# Mutating a minibinder against a Bacteroidota thiamine pyrophosphokinase

Target: MSLEGFNQENLGQLLEWSPTILVNEDVYETADSLGIKIDGIISSQVSVSMPLQPGTFVIHTENAPLEDALKYLAGEQYHSVNIITTSFHIKDYALFADHINLVILTPDKRIFPVKSGFSKWKVANEHIEILSEIRNIHSQGLAKETDHIYRTEKEGFYTLSFDQPFIFIAEDL

Starting binder: MITPEELAKMTPEDVLRLVRDGYEVIPPAGGRQVRLRPRDRPRIEIEIRYDRNGRLRDFQIIDL

All structures and effects on binding were computed rather than measured, and may be mistaken.

## Round 1: His52 and Asp57

The mutant with histidine in place of Arg52 and aspartate in place of Arg57 was predicted to bind far less avidly than the starting binder, which remained the running best. Arg52 had only grazed the target, but Arg57 had formed a salt bridge with target Glu126 and hydrogen bonds to the backbone of target Asp172 and Leu173. This acidic patch might repel aspartate, although the mutant could not be placed reliably.

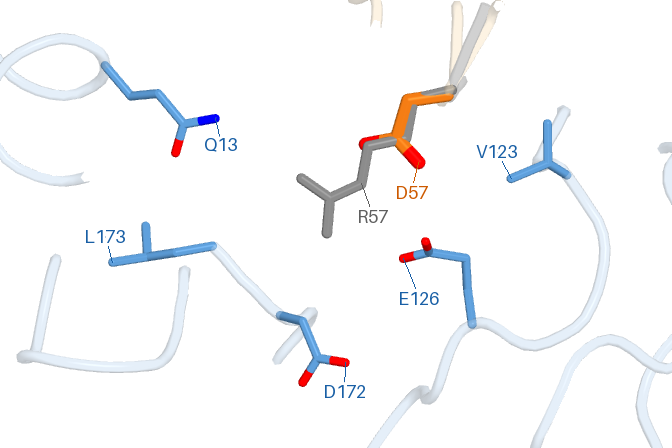
Aspartate in place of Arg57, overlaid on the earlier pose near target Glu126 and Asp172, with the old side chain gray, the new orange and target residues blue. Dashes in these pictures mark polar contacts in a single prediction; some don't hold up in repeat predictions, and the text doesn't count them.

## Round 2: Val56 and Leu57

With valine in place of Leu56 and leucine in place of Arg57, predicted affinity stayed about where it was. Valine still packed against target Trp121, while leucine kept only the backbone hydrogen bond to target Val123. The binder shifted and gained a backbone bond from Ala29 to target Trp17, perhaps offsetting arginine's lost contacts. Neither mutation was kept.

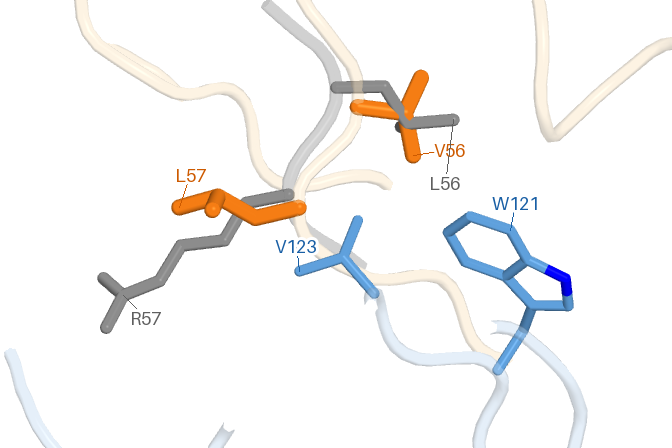
Valine and leucine in place of Leu56 and Arg57, with target Trp121 and Val123.

## Round 3: Ile33

For isoleucine in place of Gln33, the computed result was near parity with the running best. This strand position lost its packing against target Trp17, and Arg49 drew away from target Arg110, but the shifted binder brought Leu16 against target Phe6. The changes apparently balanced, and glutamine stayed.

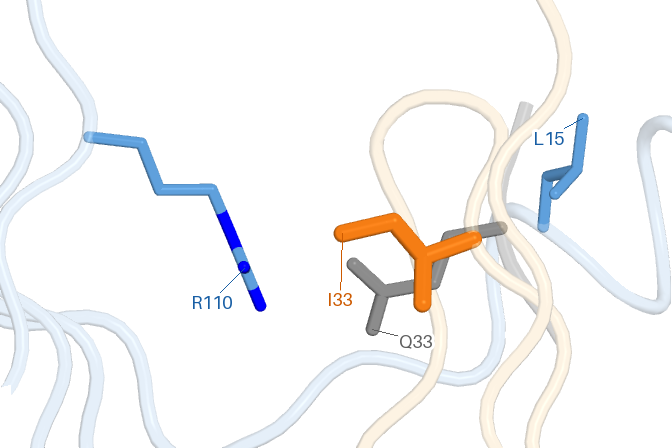
Isoleucine in place of Gln33, with target Leu15 and Arg110.

## Round 4: Phe32 and Val56

Phenylalanine in place of Arg32 and valine in place of Leu56 were predicted to make a better binder, and both were carried forward. Loop residue Arg32 had touched target Gln13 and Glu16, whereas phenylalanine found no lasting partner. Valine preserved the contact with target Trp121. New packing of Pro28 against target Pro19 suggested an indirect benefit, attributable to neither mutation alone.

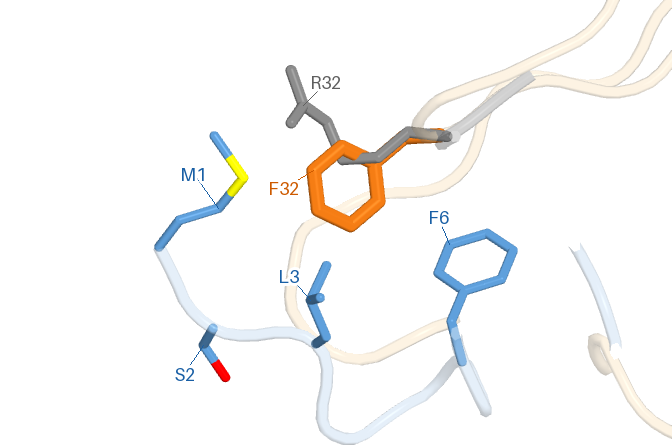
Phenylalanine in place of Arg32, with target Leu3 and Phe6.

## Round 5: Ser29

The modelled affinity conferred by serine in place of Ala29 exceeded that of the running best, and serine was adopted. Alanine had only brushed the target loop from Trp17 to Pro19; serine hydrogen-bonded to its Trp17 and Ser18. Because these bonds joined backbone to backbone, serine may have acted through the shape of the binder's loop.

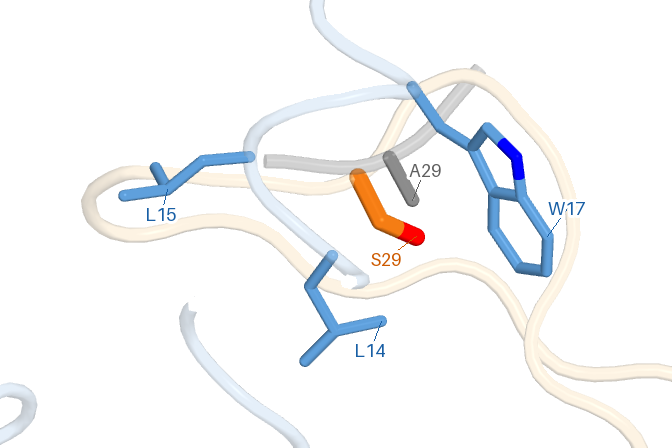
Serine in place of Ala29, with target Leu14, Leu15 and Trp17.

## Round 6: Leu31

Leucine in place of Gly31 was expected to make binding little different. Like glycine, it scarcely reached target Leu3, so the larger hydrophobic side chain seemed to have nothing to bury itself against. Glycine stayed.

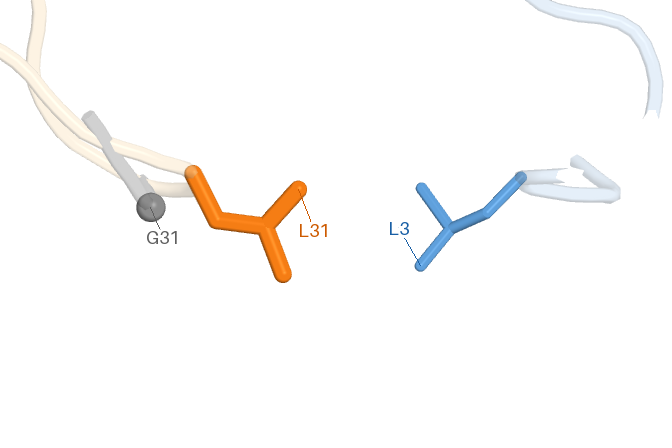
Leucine in place of Gly31, with target Leu3.

## Round 7: Leu31, Arg32 and Glu33

The mutant with leucine in place of Gly31, arginine in place of Phe32 and glutamate in place of Gln33 was predicted to bind less avidly, and was dropped. In a shifted pose, glutamate turned a hydrogen bond with target Arg110 into a salt bridge, while residues 31 and 32 made no stable contact. These contacts did not explain the loss.

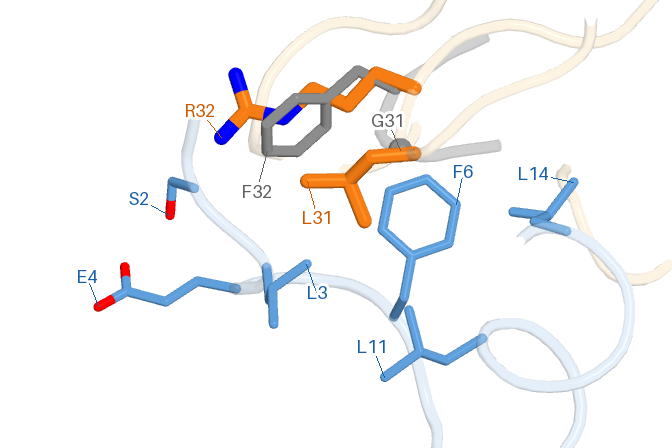
Leucine and arginine in place of Gly31 and Phe32, with target Leu3 and Phe6.

## Round 8: Ala15, Leu31 and Glu33

With alanine in place of Val15, leucine in place of Gly31 and glutamate in place of Gln33, predicted affinity rose, giving a new running best. Glu33 again paired with target Arg110, but the binder settled differently: Leu31 packed against target Ile21, and backbone hydrogen bonds linked residues 29 and 31 to target Asn82. Pro28 moved onto target Trp17, and Leu16 met target Gln13.

Ala15, in the second helix, made no steady target contact. Still, only it and Phe32 distinguished this variant from the previous one, so either or both probably enabled the new fit.

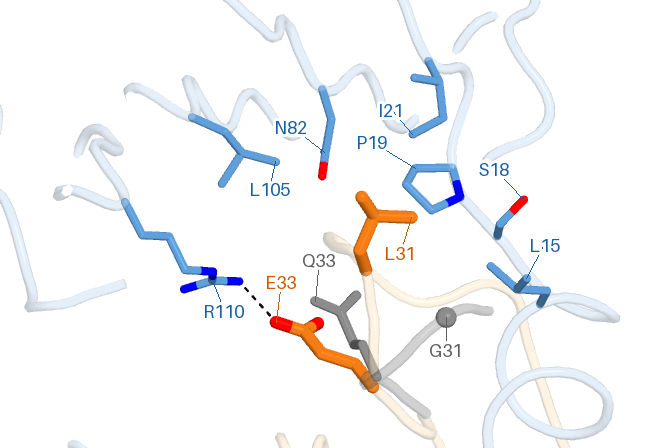
Leucine and glutamate in place of Gly31 and Gln33, with target Ile21, Asn82 and Arg110.

## Round 9: Ala28, Val57 and Tyr59

For alanine in place of Pro28, valine in place of Arg57 and tyrosine in place of Phe59, the computed result was a large loss, and none was kept. Tyrosine preserved phenylalanine's contacts with target Trp121 and Phe157. Alanine exchanged packing against target Trp17 for a backbone bond, valine forfeited the salt bridge to target Glu126, and the binder's Pro4 and Val56 lost their packing. No single cause could be isolated.

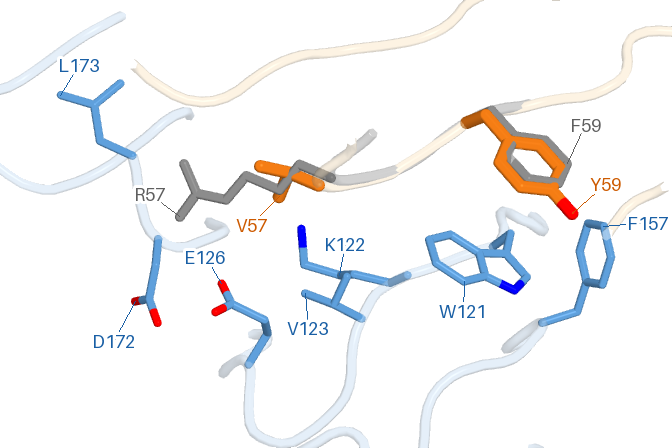
Valine and tyrosine in place of Arg57 and Phe59, with target Trp121, Glu126 and Phe157.

## Round 10: Val32

Valine in place of Phe32 was predicted to leave a far poorer binder, so phenylalanine stayed. By now its ring rested against target Phe6. The smaller valine lost that contact, and the shifted loop took Leu31 off target Ile21. New backbone hydrogen bonds did not compensate, suggesting that aromatic packing held the loop in position.

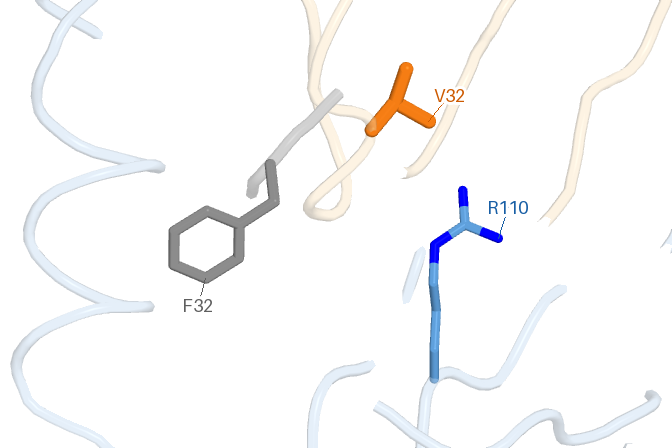
Valine in place of Phe32, with target Arg110.

## Round 11: Ser28, Glu29 and Leu56

The modelled affinity conferred by serine in place of Pro28, glutamate in place of Ser29 and leucine in place of Val56 trailed far behind the running best, which stood. Glu29 kept the bond to target Asn82, and Leu56 still met target Trp121. The likelier costs were Ser28's faint contact with target Trp17 and Leu31's departure from target Ile21.

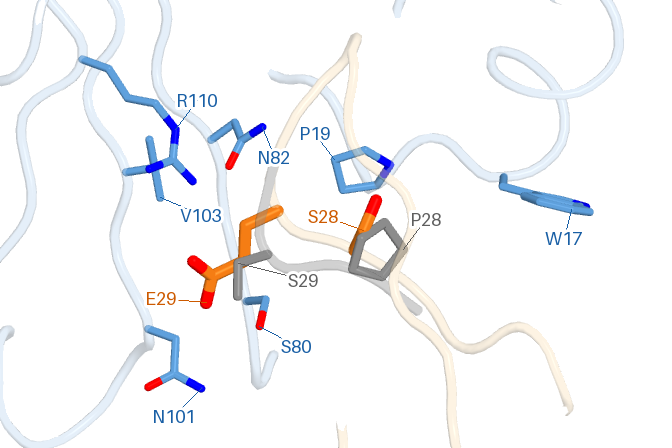
Serine and glutamate in place of Pro28 and Ser29, with target Trp17, Asn82 and Val103.

## Round 12: Asn33

Asparagine in place of Glu33 was expected to make binding much weaker, and was discarded. Shorter and uncharged, it could not form the salt bridge to target Arg110. Ser29 also lost its bond to target Asn82, so the charge pair may have steadied the adjoining loop.

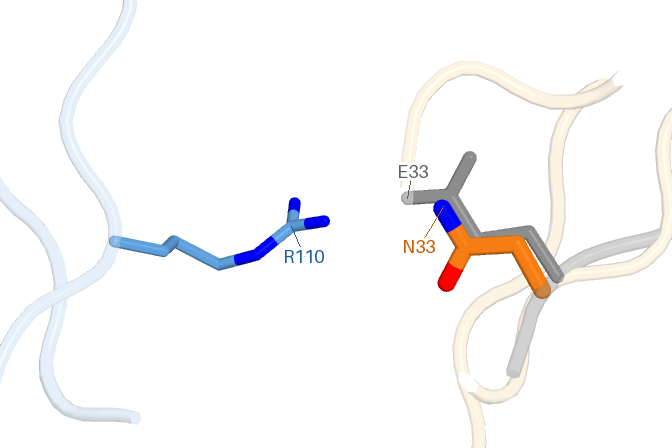
Asparagine in place of Glu33, with target Arg110.

## Round 13: Val29, Leu49 and Trp56

The mutant with valine in place of Ser29, leucine in place of Arg49 and tryptophan in place of Val56 was predicted to bind far less avidly, and was set aside. Leucine could not reproduce Arg49's salt bridge to target Glu171, and tryptophan might have crowded target Trp121. Without a dependable structure, both explanations remained conjecture.

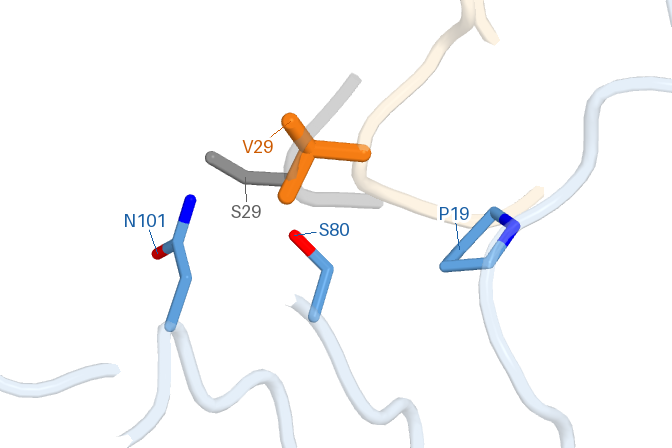
Valine in place of Ser29, with target Pro19, Ser80 and Asn101.

## Round 14: Gln28

With glutamine in place of Pro28, predicted affinity fell, and proline stayed. Proline had packed against target Trp17 and made a backbone hydrogen bond to target Ser80; glutamine merely skimmed the surface. The binder shifted, and Leu16 and Leu31 lost their packing, suggesting that the rigid proline ring organized contacts beyond its own.

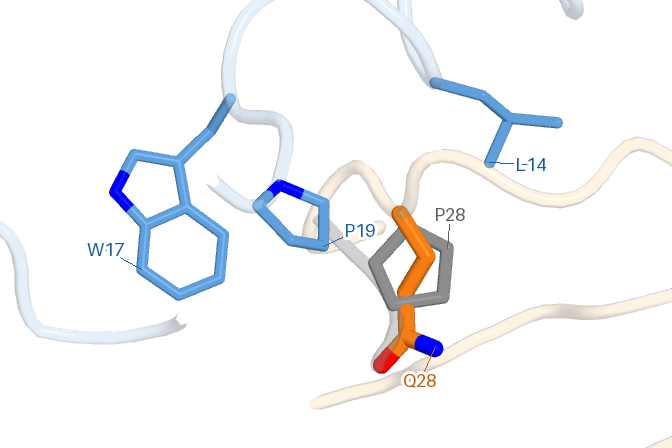
Glutamine in place of Pro28, with target Leu14, Trp17 and Pro19.

## Round 15: Gln31 and Phe57

For glutamine in place of Leu31 and phenylalanine in place of Arg57, the computed result was a large loss, and neither was retained. No trustworthy pose emerged. Plausibly, polar glutamine suited target Ile21 less well than leucine had, while phenylalanine offered no charge to target Glu126.

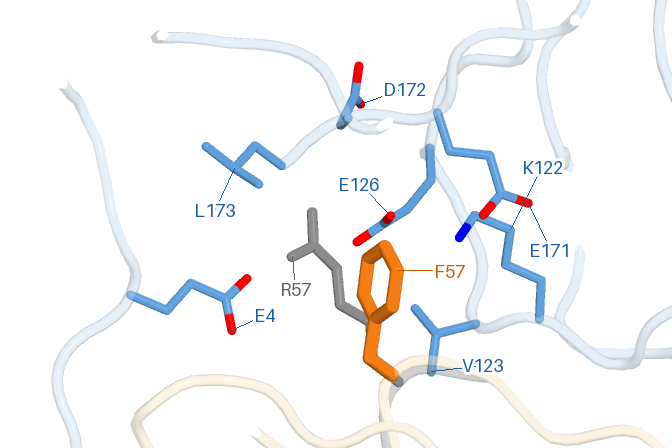
Phenylalanine in place of Arg57, overlaid on the earlier pose near target Val123 and Glu126.

## Round 16: Gln57 and Leu59

Glutamine in place of Arg57 and leucine in place of Phe59 were predicted to leave a far poorer binder, and were dropped. Both strand residues kept their backbone pairing, but glutamine lost arginine's side-chain contacts and leucine no longer packed against target Trp121. The binder shifted, trading contacts around its first helix. Backbone pairing alone appeared insufficient.

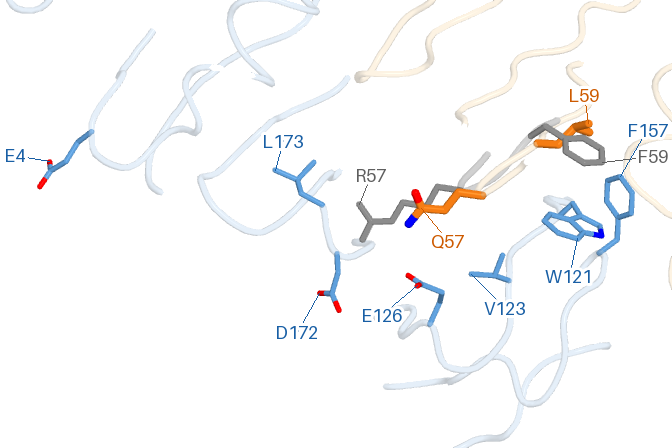
Glutamine and leucine in place of Arg57 and Phe59, with target Trp121, Glu126 and Phe157.

## Round 17: Trp25, Tyr49 and Gly59

The modelled affinity conferred by tryptophan in place of Val25, tyrosine in place of Arg49 and glycine in place of Phe59 fell far short of the running best, which stood. Residue 25 moved from target Trp17 to Leu14, and glycine had no side chain to lay against target Trp121 and Phe157. Salt bridges to target Glu171 and Arg110 also vanished, so several losses probably combined.

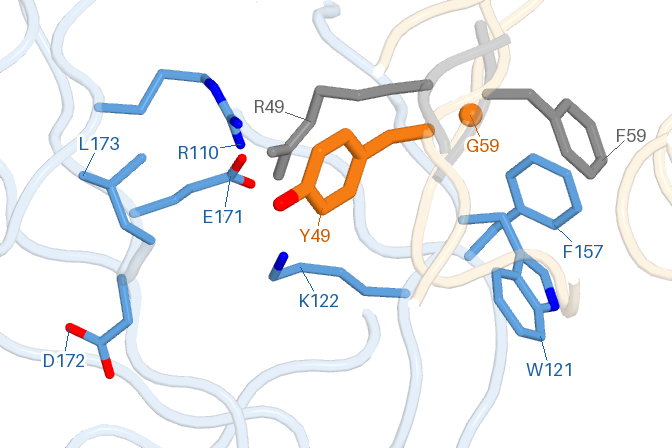
Tyrosine and glycine in place of Arg49 and Phe59, with target Trp121, Phe157 and Glu171.

## Round 18: Val31

Valine in place of Leu31 was expected to make binding weaker, so leucine stayed. Valine only grazed target Ile21 and Asn82, and the binder's Val25 lost its packing against target Trp17. Both side chains are hydrophobic, so leucine's longer reach probably mattered.

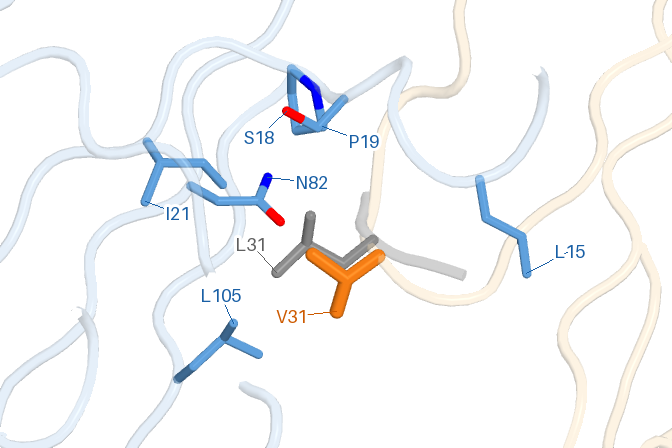
Valine in place of Leu31, with target Ile21, Asn82 and Leu105.

## What the target favored

The best design came from round 8 and was predicted to bind far better than the start. It carried Ala15, Ser29, Leu31, Phe32, Glu33 and Val56.

Final binder: MITPEELAKMTPEDALRLVRDGYEVIPPSGLFEVRLRPRDRPRIEIEIRYDRNGRVRDFQIIDL

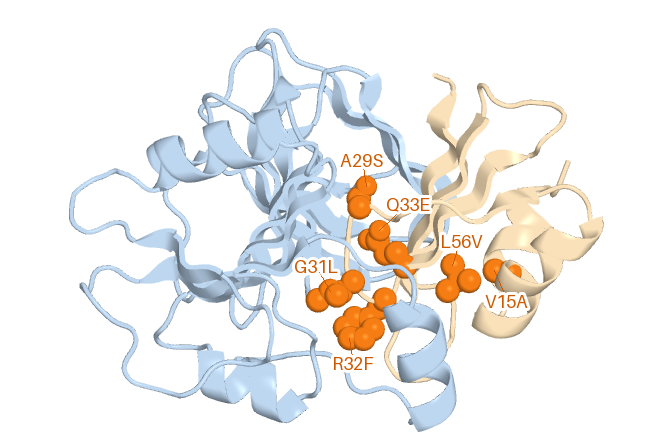
The final complex, with the target pale blue, the binder pale orange and the mutated side chains as orange spheres.

The predictions favored two anchors. One was a binder strand paired with the backbone of target Trp121 and Val123. It offered positive Arg57 to target Glu126, negative Asp58 to target Lys120 and Lys122, and aromatic Phe59 to target Trp121 and Phe157.

The other ran from binder positions 28 to 33: rigid proline at 28 against target Trp17, serine at 29 by target Asn82, a long hydrophobic side chain at 31 against target Ile21, an aromatic ring at 32 against target Phe6, and an acid at 33 facing target Arg110. These preferences depended on context, since Leu31 alone had brought no gain.

The predictions argued against shrinking residues 31 or 32, replacing Pro28, or removing the charge of Glu33 once this loop was seated. Replacing Arg57 accompanied large losses in every round but one, and replacing Phe59 always did, although neither was mutated alone.